Mutating a nanobody against a Heimdallarchaeota Rieske domain

The target was a Rieske domain-containing protein from an unclassified Candidatus Heimdallarchaeota archaeon, and the sequence used may be only one domain of it. The site was a patch of strands and adjoining loops in its C-terminal half. All structures and binding outcomes here came from computational prediction, and none was measured at the bench.

Target sequence: MGFIPVIHMTELVKVGNISDFKENELTSFNVEGIELMGTIIDGQYHVTSRICSHKYFDLTKGHYADGFVTCTLHTSIFNIESGDALNPPATENIEIYQTVIENDFVYINIA

Starting binder, a 112-residue nanobody: EVQLVESGGGLVQAGGSLRLSCVASGITIGTAPMAWYRQPPGNERDWVATIIEDFITYADSVKGRFTVSRDNAKNTLYLQMNSLEPEDTATYYCWDLKRKIWGQGTLVTVSS

In silico complex, binder last:
């Protein structure tokens, strides 16, 4: 007899309207004290932390293209889809959030 | 099958220059995000440079001496290395950031 875990939905937080998200462009959000950014990649909505994991820098002020953002303060590059830090000086990934779309709004699971 | 093949490595005197090539097959490089890494003998791979569309970033240790370019007609990424130092001795790899594919590497040895 198998057990199927219940997905806990009470941790969803509204980020913004789907119209706030753009292809090939990062949009800033501030949600419940969390500094976030979002974009659309291949029709999918992505939300991540917008703060470089090495030192405080708003990644939306960096260079973004093709799913990769460069922290232009110290040249670390992050993959928006995986959160991976690709080169020093950053060694830790940025936080990524699972997104849920409902009623034209993007939500994230912070649990 | 997607492959990246580096060439142009060899032995060079300090202060010299060398141009590395990374030829892609099975994909069109175009504006694809690409990088150069290097692995010094007995050490981990170190990032050298990244190109995303036309935006190029360099490691501090190579900035001003190395230049990345690409030739889409030849489906090739280049690394022009000038003012080479013994510390530049390494196997150099190209890397496709999205596909996570490494080339086989090309050895560069800089003698003092």
């Amino acid at each position: 007899m198998g057990f199927i875990p219940v997905i806990h939905m009470t941790e969803l937080v509204k980020v913004g309207n789907i119209s706030d998200f753009k292809e090939n462009e990062l949009t800033s959000f501030n949600v419940e004290g969390i500094e976030l950014m979002g974009t659309i990649i291949d029709g999918q909505y992505h939300v991540t932390s917008r703060i470089c994991s090495h030192k405080y820098f708003d990644l939306t002020k960096g260079h973004y293209a093709d799913g990769f953002v460069t922290c232009t303060l110290h040249t670390s590059i992050f993959n928006i889809e995986s959160g991976d830090a690709l080169n020093p000086p950053a060694t830790e990934n940025i936080e990524i959030y699972q997104t849920v779309i409902e009623n034209d709004f993007v939500y994230i699971n912070i649990a | 099958e997607v492959q990246l093949v580096e060439s142009g490595g060899g032995l060079v005197q300090a202060g010299g220059s060398l141009r590395l090539s990374c030829v892609a097959s099975g994909i069109t490089i175009g504006t694809a995000p690409m990088a150069w890494y290097r692995q010094p003998p007995g050490n981990e791979r170190d990032w050298v440079a990244t190109i995303i569309e036309d935006f190029i970033t360099y490691a501090d240790s190579v900035k001003g001496r190395f230049t990345v370019s690409r030739d889409n007609a030849k489906n090739t990424l280049y690394l022009q290395m000038n003012s080479l130092e013994p510390e530049d001795t390494a196997t150099y790899y190209c890397w496709d950031l999205k596909r996570k594919i490494w080339g086989q590497g090309t050895l560069v040895t800089v003698s003092s």

Numbering is sequential along each chain and follows no antibody scheme. In the starting model, the binder's CDR2 lay against target strand residues H63, A65, T70, T75 and I77. CDR1 and CDR3 met target D66 and F68, while binder framework residues Y37 and W47 reached loop residues L86 and N87, respectively. Each candidate was made from the best design so far, the incumbent, and compared with it. All mutations were in the binder.

The first candidate carried T31P in CDR1 and Y58H in CDR2, and predicted binding was essentially unchanged. T31 had only grazed target D66, and proline made no lasting contact. Y58 had no consistent partner, and histidine just brushed target T75. Both positions appeared peripheral, and the starting design remained the incumbent.

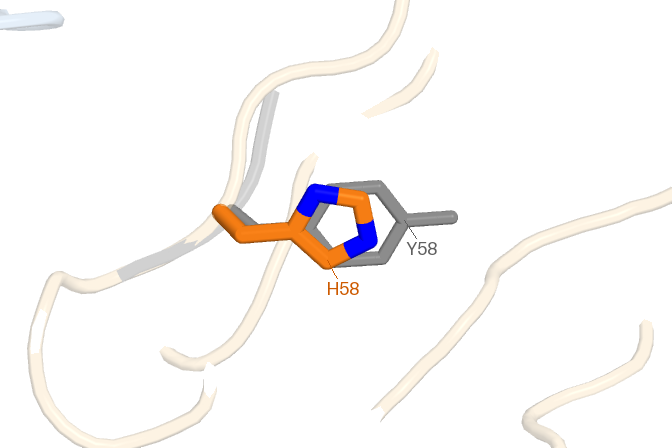
Y58H, with no target residue near enough to draw; close-ups show the old side chain in gray, the new one in orange and target residues in blue. In every panel, a dashed line is a polar contact in that particular model; the text goes by what most predictions agree on, which may be fewer bonds.

P33I in CDR1 with F55Y in CDR2 made predicted binding much weaker. P33 had rested against target D66 and F68, and F55 against H63 and T70. The candidate could not be placed reliably on the target, so its contacts were unknown. A branched residue at 33 or an added hydroxyl at 55 might have fitted poorly, but the effects could not be separated.

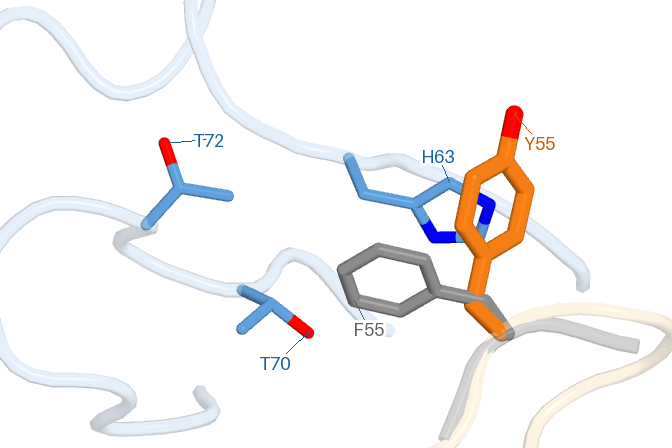
F55Y near target H63, T70 and T72, with the candidate overlaid on the incumbent's pose.

With P33T and F55N, predicted binding was again far weaker, and no trustworthy complex emerged. Asparagine is small and polar, so it may have failed to replace the phenyl ring against target H63 and T70. The simultaneous change beside target D66 and F68 left that uncertain.

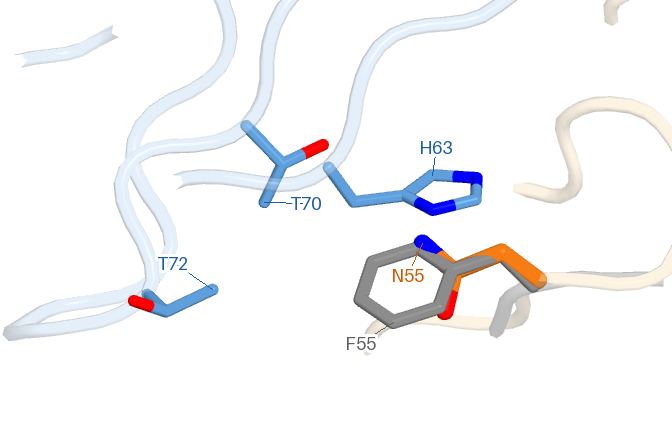
F55N beside target H63, T70 and T72.

I52M, alone in CDR2, gave weaker predicted binding. Isoleucine had packed against target A65 and I77, whereas the methionine candidate had no dependable binding position. Both residues are hydrophobic, which suggested that this spot preferred isoleucine's compact, branched shape to a longer, flexible chain.

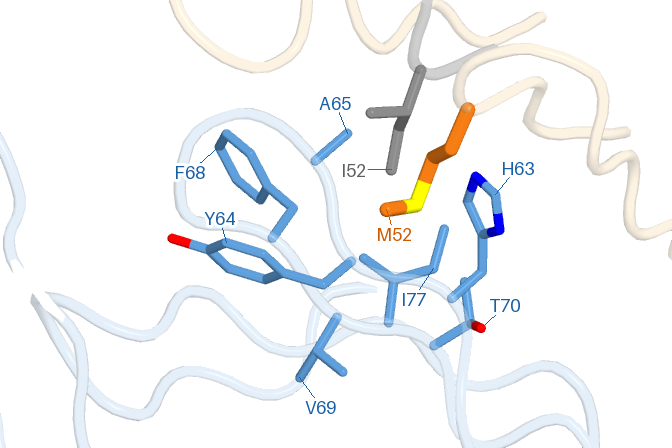
I52M among target residues including A65, F68, T70 and I77.

Next came E53F and F55Y in CDR2 with L97M in CDR3, and predicted binding weakened sharply. In the incumbent, E53 lay against target A65, F55 against H63 and T70, and L97 against F68. The candidate's placement was too uncertain to reveal new contacts. F55Y had now recurred in a weaker candidate, though again with other mutations.

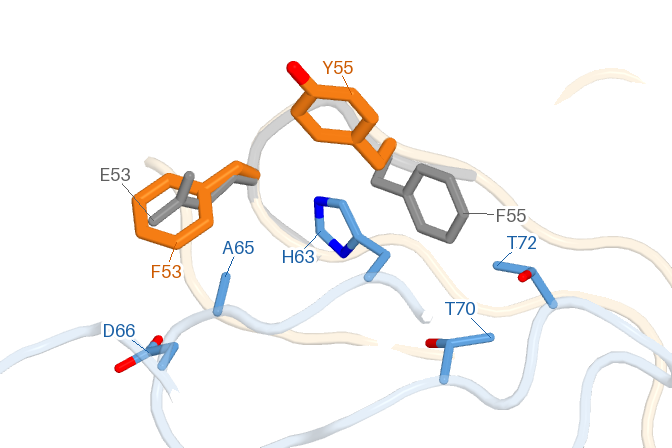
E53F and F55Y near target H63, A65, D66 and T70, superimposed on the incumbent's pose.

Combining P33R, T50K and Y58F also produced much weaker predicted binding, with no reliable arrangement of the chains. Y58 had contributed no regular contact, but P33 had touched target D66 and F68, and T50, in CDR2, had touched I77. Arginine can pair with aspartate, yet long, charged side chains were plausibly hard to accommodate beside the nonpolar F68 and I77.

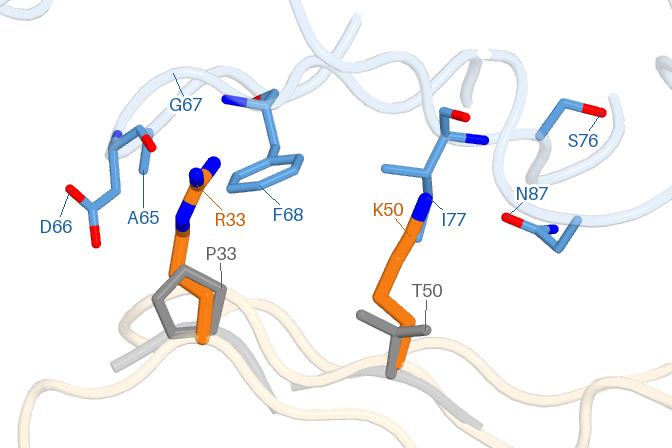
P33R and T50K near target D66, F68, I77 and N87, with the candidate placed in the incumbent's pose.

For P33V with F55Y, predicted binding was far weaker. No credible complex showed whether valine could take over proline's packing on target D66 and F68, or tyrosine that of phenylalanine on H63 and T70. Valine is smaller than the isoleucine tried earlier, so reducing bulk at 33 this far was not enough in the presence of Y55.

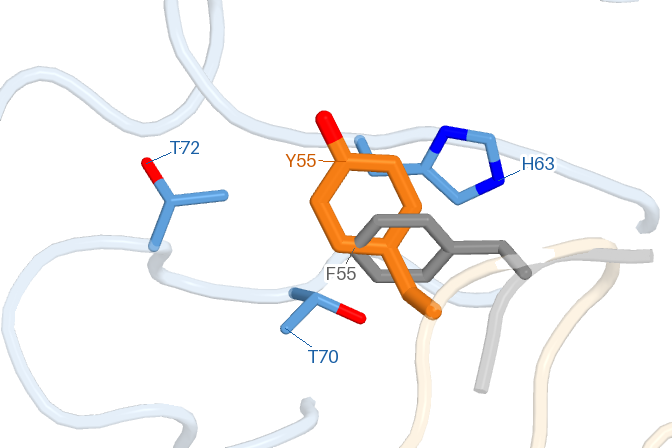
F55Y next to target H63, T70 and T72.

P33S together with T50F made predicted binding much stronger. Serine kept the contact with target F68 and formed a hydrogen bond to D66, where proline had only packed. T50 had touched just I77, while the larger phenylalanine spread over target I77, L86 and N87. Binder I52 also gained contact with F68, although Y37 lost its hydrogen bond to the L86 backbone. A small donor beside the aspartate and a ring covering nonpolar surface both made chemical sense, but neither was tested alone. This candidate became the incumbent.

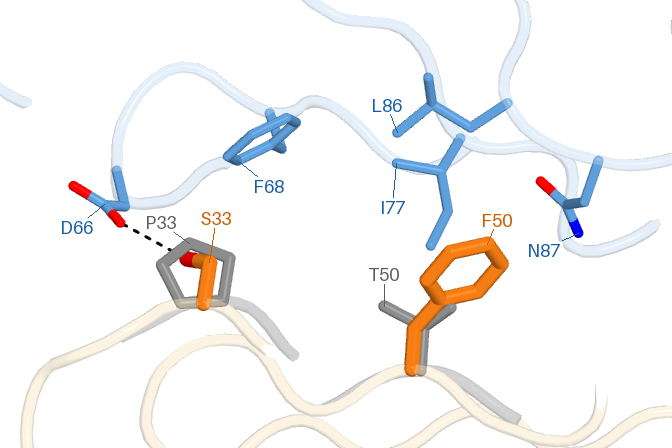
P33S and T50F with target D66, F68, I77, L86 and N87.

The single CDR2 mutation T57V gave stronger predicted binding and was carried forward. Threonine and valine both packed against target T75, so the contacts did not account for the gain. Valine has nearly the same shape with a methyl in place of the hydroxyl, and may have been easier to bury there.

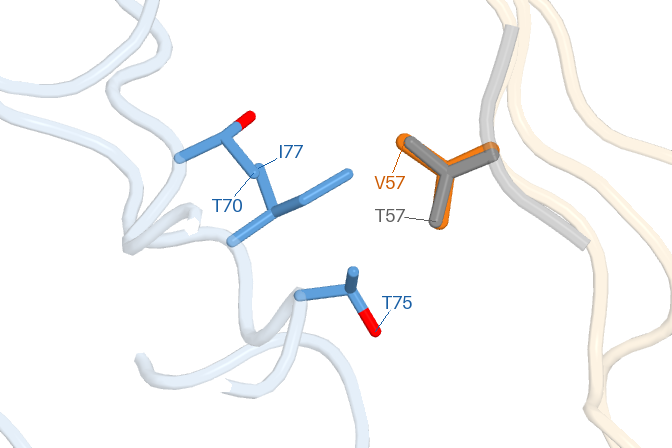
T57V beside target T70, T75 and I77.

Predicted binding with F55Q and V57M was much weaker. Glutamine still touched target H63 but lost the T70 contact that phenylalanine had made. Methionine left T75 for T70 and I77. Binder E53 also came up against target D66, bringing negative charges together. Poorer packing and repulsion could both have contributed.

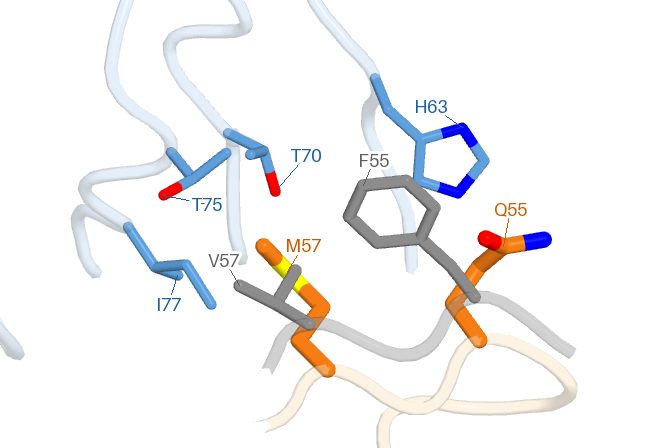
V57M and F55Q with target H63, T70, T75 and I77.

S33F, F55L and V57L together weakened predicted binding greatly. F33 packed on target A65, D66 and F68 but could not make serine's hydrogen bond. L55 retained H63 and T70, L57 added I77 to T75, and binder W47 reached P88. However, binder I52 lost A65 and F68, and K98 lost a hydrogen bond it had been making to the D66 backbone. The bulky ring at 33 may have displaced these neighbors, offsetting the new packing.

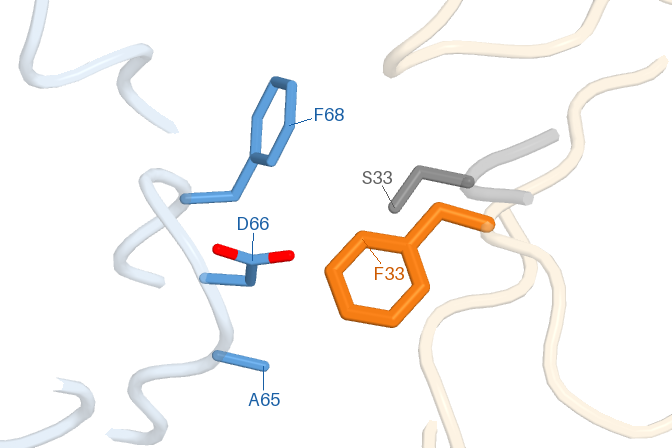
S33F against target A65, D66 and F68.

The following candidate combined M34L in CDR1 with L97M and K100Y in CDR3, and its predicted binding was stronger. Position 34 had no sustained target contact before or after. M97 kept target F68 but gave up the contact leucine had by then made with L86. K100 had no steady partner, whereas tyrosine hydrogen-bonded to target N79, S82 and D84. Binder W95 now packed on L86, and Y37 regained its bond to that residue's backbone. Tyrosine's hydroxyl can both donate and accept hydrogen bonds, making it a plausible source of the gain, though its share was not isolated. All three mutations entered the incumbent.

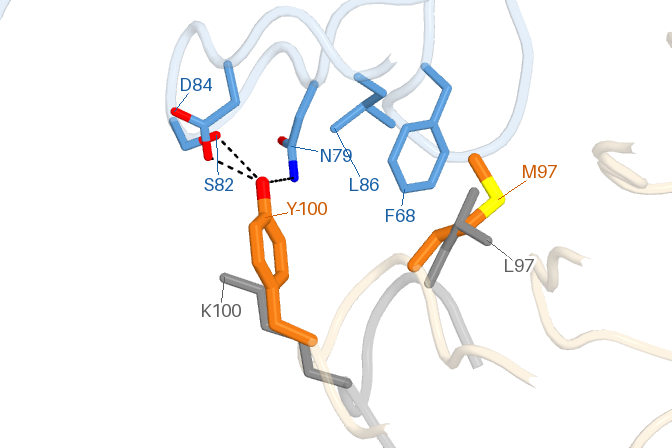
K100Y and L97M with target F68, N79, S82, D84 and L86.

S33T, E53D and Y100R left predicted binding far weaker. Threonine preserved serine's bond to target D66 and its packing on F68. The shorter D53 only skimmed H63 and A65, where glutamate had packed on A65. Arginine merely brushed N79, S82 and D84, losing tyrosine's hydrogen bonds. Binder Y37 and W95 lost their hold on L86, and V57 shifted from T75 to I77. Positive charge near D84 seemed a poor substitute for a well-placed hydroxyl, although the other mutations may have mattered too.

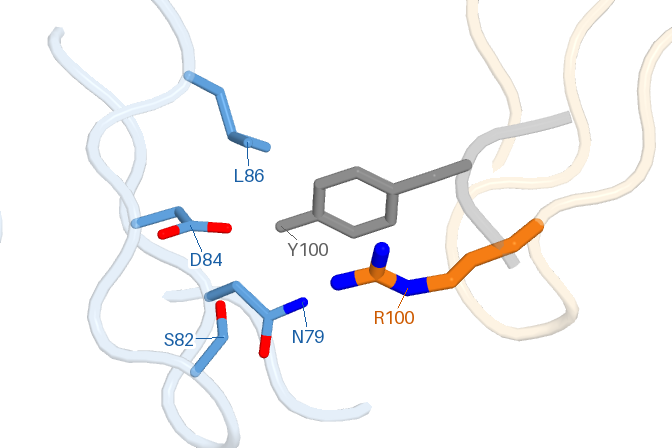
Y100R near target N79, S82, D84 and L86.

With T31I alone, predicted binding stayed about the same. Isoleucine, like threonine, only grazed target D66, consistent with a position at the rim where a nonpolar side chain had little to cover. The incumbent kept T31.

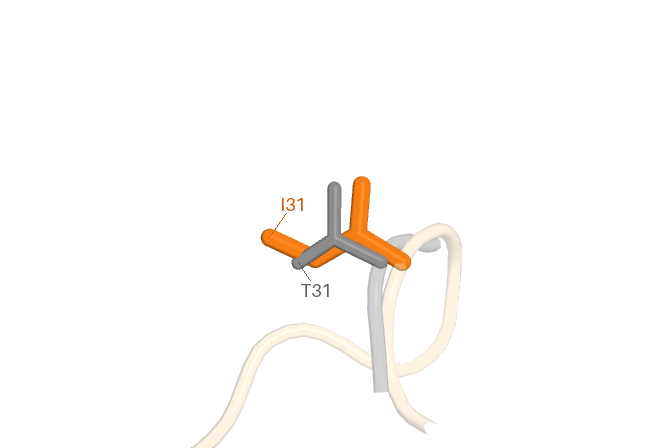
T31I, with no target residue close enough to be shown.

The combination of S33H, F50M and K98A resulted in much weaker predicted binding. Histidine still hydrogen-bonded to target D66 and touched F68, now packing on D66 as well. Methionine met I77, L86 and N87 as phenylalanine had. Alanine kept F68 but lost lysine's salt bridge, backbone hydrogen bond and packing with D66. Binder I52 and E53 also parted from A65. Removing the aspartate's charged partner was a likely cost, but could not be separated from the other changes.

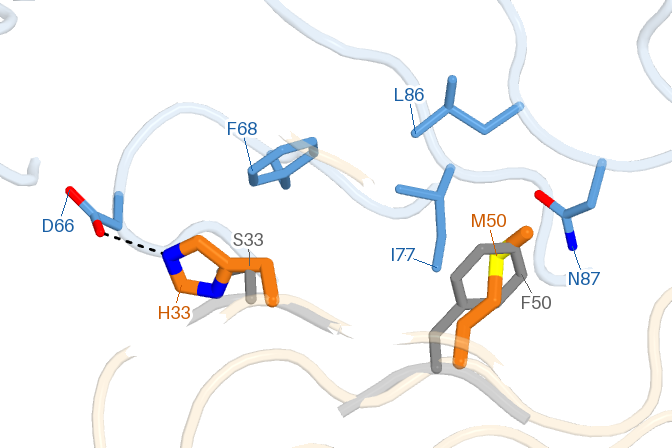
F50M and S33H with target D66, F68, I77, L86 and N87.

F50D, F55L and V57G, all in CDR2, made predicted binding far weaker, and the complex could not be modelled with confidence. F50 had covered target I77, L86 and N87, F55 had met H63 and T70, and V57 had rested on T75. Placing a carboxylate against a largely nonpolar patch while shrinking the other side chains probably removed much of CDR2's packing.

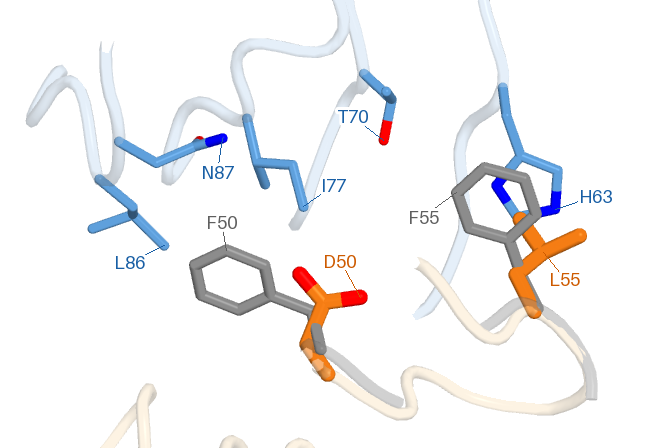
F50D and F55L near target H63, T70, I77, L86 and N87, overlaid on the incumbent's pose.

The best design overall carried P33S, M34L, T50F, T57V, L97M and K100Y. Its predicted binding was much stronger than that of the starting design, and its interface was modelled with confidence.

Final sequence: EVQLVESGGGLVQAGGSLRLSCVASGITIGTASLAWYRQPPGNERDWVAFIIEDFIVYADSVKGRFTVSRDNAKNTLYLQMNSLEPEDTATYYCWDMKRYIWGQGTLVTVSS

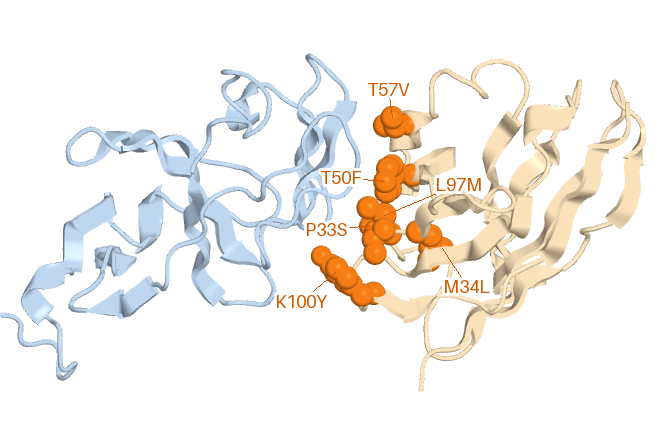
The final complex, with the target in pale blue, the binder in pale orange and side chains that differ from the start as orange spheres.

The predictions favored closely fitting nonpolar side chains in CDR2: phenylalanine at 50 over target I77, L86 and N87, isoleucine at 52 against A65, F68 and I77, phenylalanine at 55 on H63 and T70, and valine at 57 on T75. Single mutations supported the choices at 52 and 57. Every candidate that replaced F55 had much weaker predicted binding, but each carried other mutations too.

Around that core, the predictions favored matched polar partners. A small hydrogen-bond donor at binder 33 and lysine at 98 engaged target D66, while tyrosine at 100 reached N79, S82 and D84. Binder M97 covered F68, Y37 and W95 held L86, and W47 met N87. Positions 31 and 58 made little difference in the substitutions tried. The changes to avoid, mostly inferred from combined mutations, were bulk at 33, charge at 50, a longer chain at 52, loss of F55, K98 or Y100, and any shift that pressed binder E53 toward target D66.